Client: The target is the proteasome lid subunit RPN8/RPN11 from Sphingomonadaceae.

Target sequence: MSVTISRAARKRILAEAAQSPNEEVCGLLFGGESRIVSVLPTINIADNPANSFEIDPAALFAAIRNQRGGGERIVGHYHSHPEGPARPSVRDTEMALDTGRLWLIVTAGEMSLWRAGAPGQLEPVELALASPPSNRQ

Starting minibinder: MTREEAERYSEEAADRIAENPDDIEKALRVIEEVLDEFEGYPEGIYILYRVLRRKAKEKGLDELLARQIINRVRRDQ

Consultant: Every structure and outcome here is predicted by computation, with nothing measured in a laboratory.

Client: The first mutant combines I31S and Y46R. Binder Ile31 rests on target Phe61, while Tyr46 hydrogen-bonds to target Asp56 and lies against Pro57 and Ala58. What happens?

Consultant: Predicted affinity decreases, and no reliable bound arrangement emerges. Lost nonpolar contact is a plausible cause, but neither swap can be singled out.

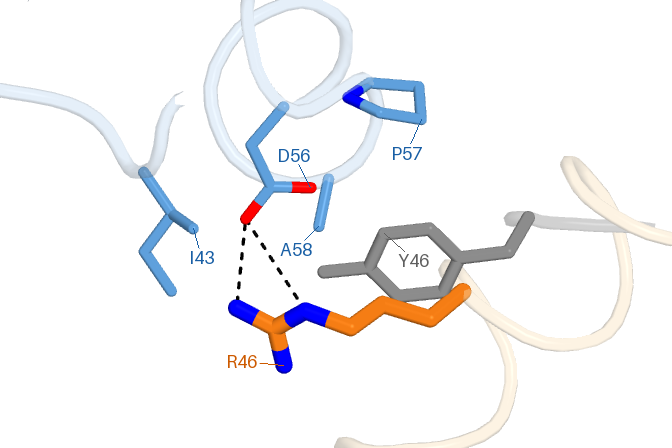
Y46R beside target Asp56, Pro57 and Ala58, with the old side chain gray, the new one orange and target residues blue. Here and below, any dashes link polar atoms that lie close in one sampled model; the text counts only contacts that most of the models share.

Client: What about L48F? Binder Leu48 has no stable contact with the target.

Consultant: Predicted affinity increases greatly, making this the running best. Phe48 meets target Phe61, the binder shifts, and its Arg72 gains a salt bridge to target Asp98. The larger aromatic side chain probably reaches surface that leucine cannot.

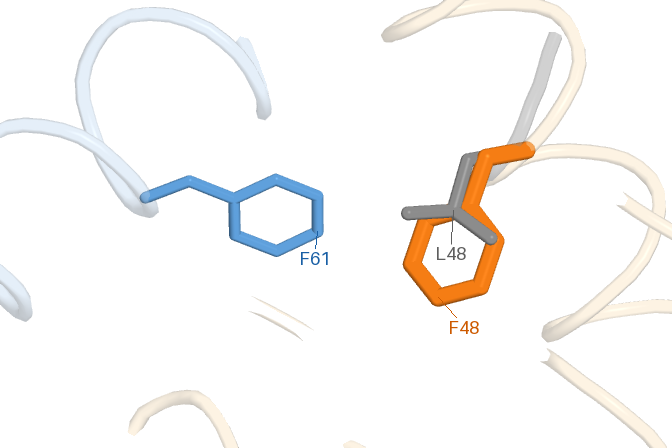
L48F beside target Phe61.

Client: Keeping Phe48, what does Y46R do alone, replacing the tyrosine on target Asp56, Pro57 and Ala58?

Consultant: It brings a large decrease in predicted affinity and leaves the binder's placement uncertain. Arginine could pair with aspartate, but apparently cannot replace the ring's fit.

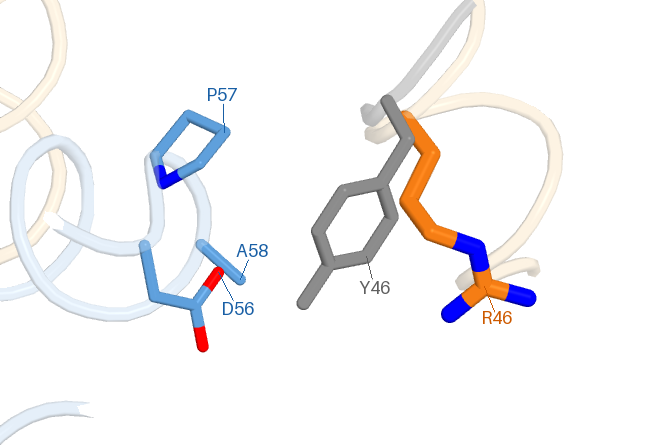
Y46R overlaid on the earlier pose, with target Asp56, Pro57 and Ala58.

Client: And Y46M with R74L? That removes the same tyrosine, plus a binder loop arginine with no regular partner.

Consultant: Predicted affinity decreases. In a shifted pose, Met46 touches target Ile45 and Pro57, and Leu74 meets target Ile74. Losing the Asp56 hydrogen bond and binder Arg72's salt bridge may outweigh the new packing.

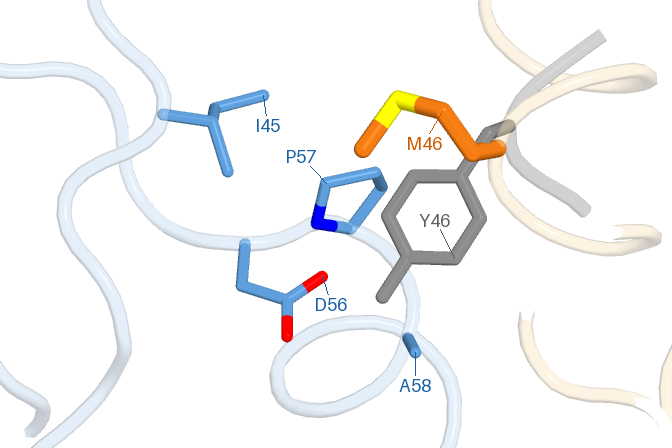
Y46M among target Ile45, Asp56, Pro57 and Ala58.

Client: How about N71R and R75Q in the binder's loop? Asn71 grazes target Asp98, and Arg75 holds nothing consistently.

Consultant: Predicted affinity is about level, so neither is kept. Arg71 lies against target Asp98, and Gln75 hydrogen-bonds to the backbone of target Thr99. Binder Arg74 replaces Arg72 as Asp98's salt-bridge partner, suggesting an even trade.

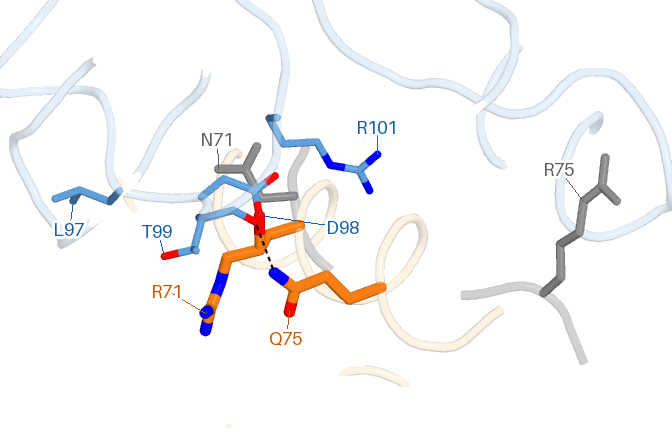
N71R and R75Q near target Asp98 and Thr99, with the old binder overlaid on the new pose.

Client: Binder Val73 also lacks a steady partner. What does V73I do?

Consultant: Little changes in predicted affinity. The binder shifts, but isoleucine finds no lasting contact either, so its extra carbon seems to go unused.

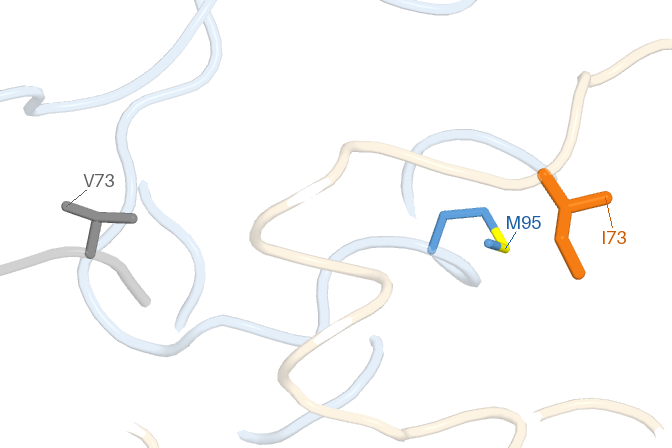
V73I near target Met95, with the old binder overlaid on the new pose.

Client: Suppose V73L at that free position accompanies Y46Q, replacing the tyrosine on target Asp56?

Consultant: Predicted affinity decreases sharply, with no dependable pose. The earlier mutants make tyrosine loss the likelier cause, though this pair does not isolate it.

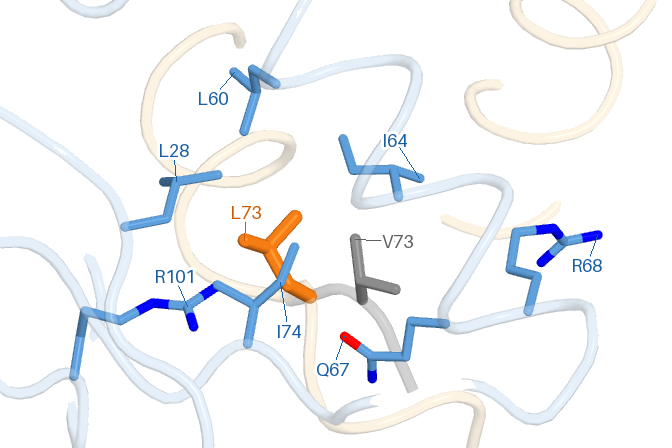
V73L overlaid on the earlier pose, near target Ile64, Gln67 and Ile74.

Client: Binder Arg53, in helix 3, forms a salt bridge with target Glu54. What about R53I?

Consultant: Predicted affinity holds roughly steady, and the running best stays. Ile53 makes no stable contact, while binder helix 4 gains contacts with target Met95 and Leu97. Either these compensate or the bridge may contribute little.

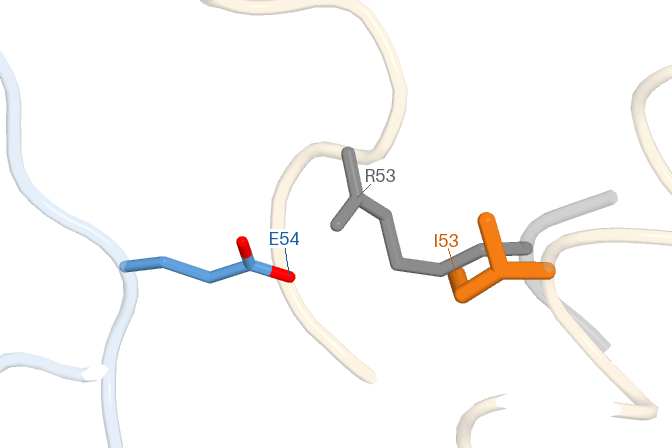
R53I beside target Glu54.

Client: E32D shortens a helix 2 residue that pairs with target Arg68 and has a backbone hydrogen bond with Arg65. Does length matter?

Consultant: Hardly, for predicted affinity, so Glu32 stays. Asp32 keeps the hydrogen bond and moves its salt bridge to Arg65. Either target arginine seems an adequate partner.

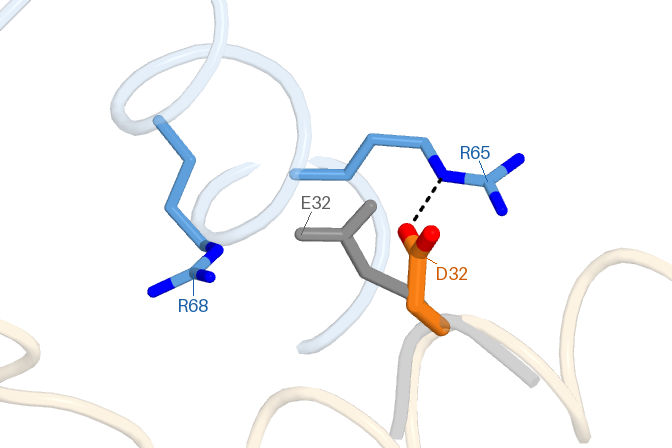
E32D with target Arg65 and Arg68.

Client: What of Y49R with R53V? Binder Tyr49 lies against target Pro57 and hydrogen-bonds to Glu54, which is also Arg53's partner.

Consultant: There is a steep decrease in predicted affinity, and no convincing complex. Since position 53 tolerates isoleucine, losing Tyr49's ring and hydroxyl is the more probable explanation.

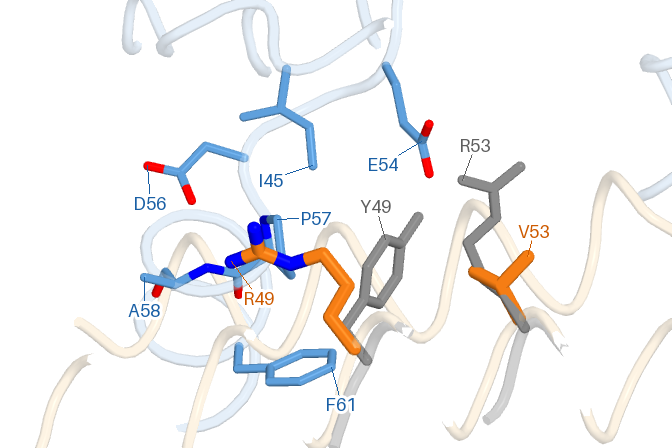
Y49R and R53V overlaid on the earlier pose, near target Ile45, Glu54 and Pro57.

Client: Y46W changes the ring on target Asp56, Pro57 and Ala58, and R72K changes the residue paired with target Asp98. How do they fare together?

Consultant: Predicted affinity decreases greatly. Trp46 touches target Ile45 instead of the tyrosine's partners, and Lys72 loses the bridge. Preserving aromatic character and charge is apparently insufficient, although either swap could be responsible.

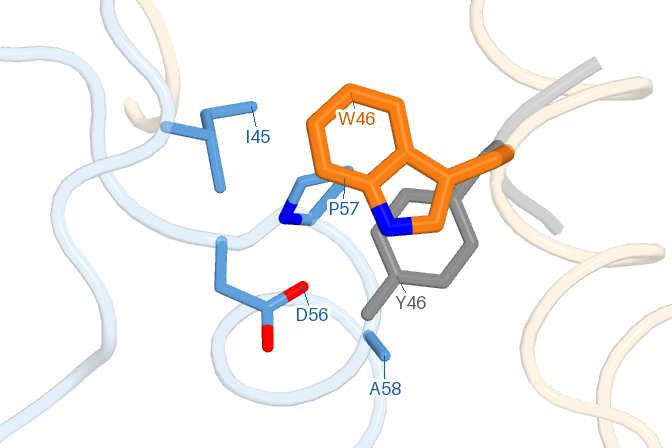
Y46W among target Ile45, Asp56, Pro57 and Ala58.

Client: Binder Asp36 makes a salt bridge to target Arg65. What happens with D36E?

Consultant: The swap decreases predicted affinity. The pose moves, and Glu36 has no lasting partner. The extra methylene probably puts the same charge in a less useful place.

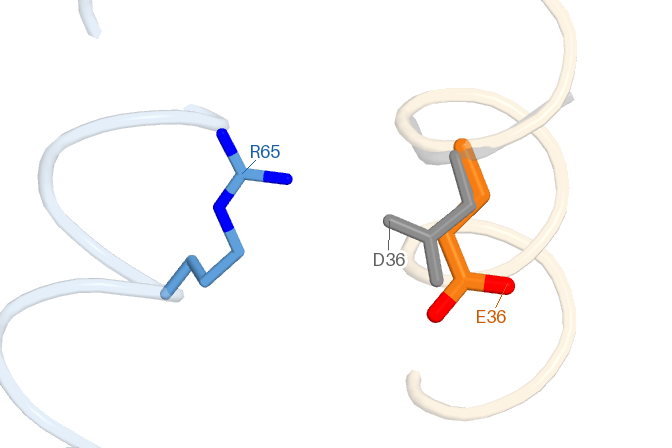
D36E beside target Arg65.

Client: And Y46E, putting an acid where the tyrosine meets target Asp56?

Consultant: Predicted affinity decreases markedly, and the binder has no well-defined position. Glutamate may repel Asp56, but the varied replacements here suggest a broader need for tyrosine's shape and hydrogen bond.

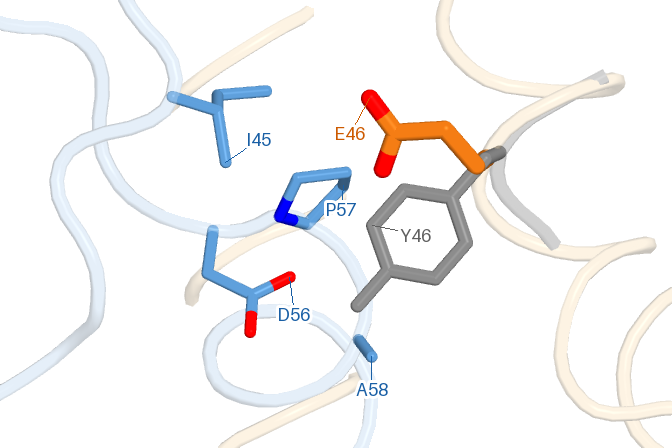
Y46E overlaid on the earlier pose, with target Asp56, Pro57 and Ala58.

Client: Binder Arg29, in helix 2, has no persistent target contact. What does R29D give?

Consultant: An increase in predicted affinity, so it joins Phe48 in the running best. Asp29 forms a salt bridge with target Arg68, which also gains a backbone hydrogen bond with binder Leu28, while binder Glu32 pairs with target Arg65. Reversing the charge likely suits this positive patch.

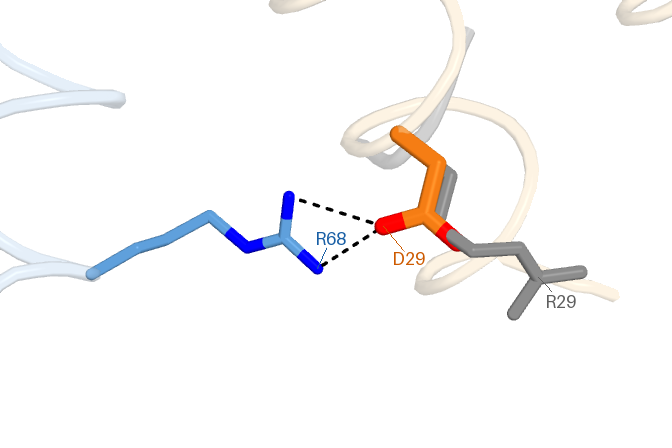
R29D beside target Arg68.

Client: What about I69G with R72V? In the binder's loop, Ile69 has no firm contact, and Arg72 pairs with target Asp98.

Consultant: Predicted affinity increases, and both swaps are carried forward. In a shifted pose, Val72 nestles against target Ile55 and His77, making a backbone-to-backbone hydrogen bond with Ile55. Gly69 only brushes target Leu60 and Ile64. Glycine's flexibility may let valine settle there, but their contributions are not separated.

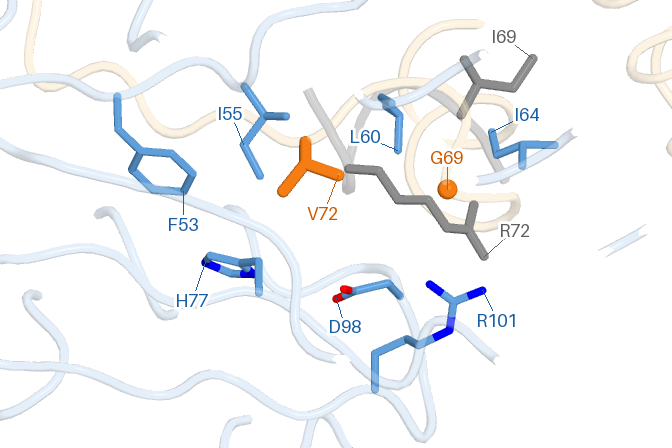
I69G and R72V near target Ile55, Leu60, Ile64, His77 and Asp98.

Client: Now R53K and R67A. Binder Arg53 pairs with target Glu54, and Arg67 leans on target Leu97. Any effect?

Consultant: Predicted affinity is essentially unchanged, and neither is adopted. Lys53 preserves the salt bridge, while Ala67 just skims target Leu97 and Asp98. The long side chain at 67 seems dispensable.

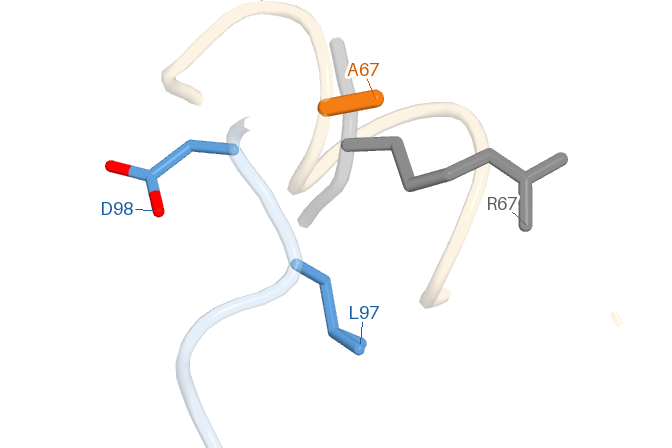
R67A near target Leu97 and Asp98.

Client: The binder's own Ile45 sits against target Ala58 and Phe61. How does I45Y do?

Consultant: A large decrease in predicted affinity follows. Tyr45 keeps Ala58 but loses Phe61, which binder Tyr49 now touches. The ring probably fits poorly in a space suited to isoleucine.

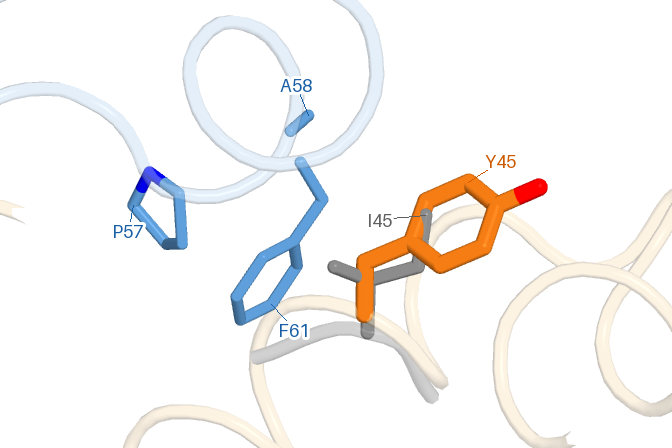
I45Y with target Pro57, Ala58 and Phe61.

Client: And I45K, at that same contact with target Ala58 and Phe61?

Consultant: Again, predicted affinity decreases steeply. Lys45 also retains only Ala58. Both mutants suggest that this position needs compact, nonpolar packing against Phe61.

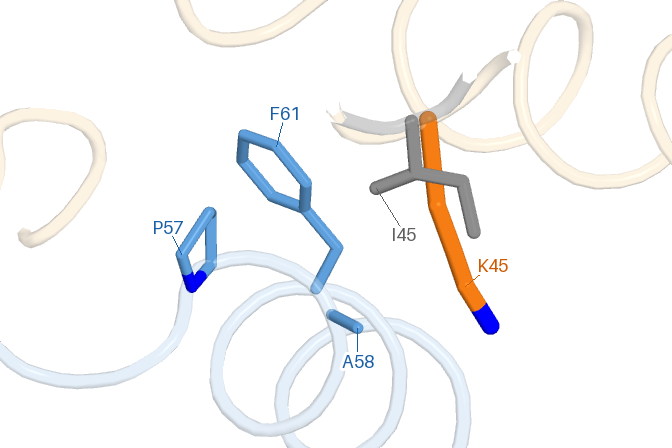
I45K with target Pro57, Ala58 and Phe61.

Client: What does D29L do to the binder, given Asp29's salt bridge with target Arg68?

Consultant: Predicted affinity decreases. Leu29 scarcely reaches Arg68, and binder Leu28 loses its backbone hydrogen bond there. This suggests that the acid itself helps, beyond simply removing the original arginine.

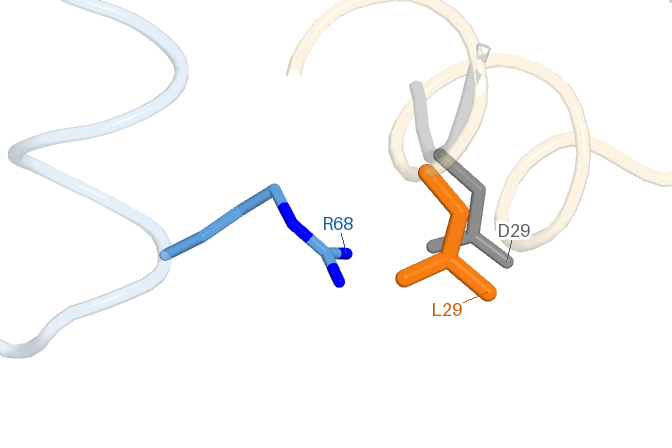
D29L beside target Arg68.

Client: Which design ranks best overall?

Consultant: The one carrying L48F, R29D, I69G and R72V, with predicted affinity far above the start: MTREEAERYSEEAADRIAENPDDIEKALDVIEEVLDEFEGYPEGIYIFYRVLRRKAKEKGLDELLARQGINVVRRDQ

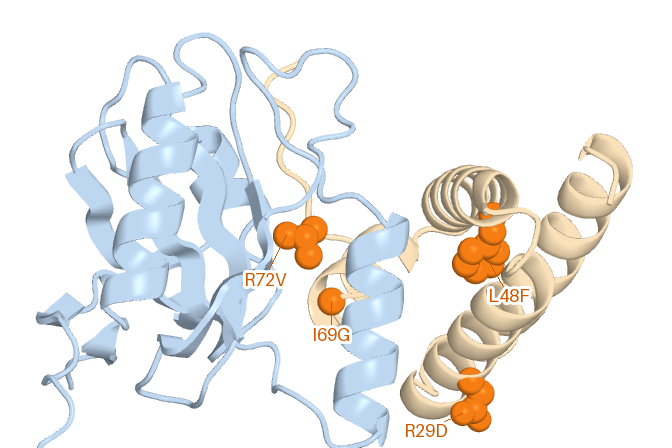
The whole final complex, with the target pale blue, the binder pale orange and side chains that differ from the start as orange spheres.

Client: So what does this target want from a binder?

Consultant: The predictions favor nonpolar cover for target Phe61, supplied by binder Ile31, Leu35, Ile45 and Phe48. Alongside, they favor tyrosines at binder positions 46 and 49, which lie against target Pro57 and hydrogen-bond to Asp56 and Glu54 respectively.

Target Arg65 and Arg68 are best met by acids on binder helix 2: aspartate at 29 and 36, and either acid at 32. In the binder's loop, Gly69 and Val72 are favored as a pair. In that arrangement, binder Arg74 also makes a backbone hydrogen bond with target Phe53 and salt bridges with Glu24 and Asp92.

Binder positions 53 and 67 appear tolerant. The predictions argue against replacing Tyr46 and probably Tyr49, putting a bulky ring or a positive charge at 45, lengthening Asp36, or giving up the acid at 29.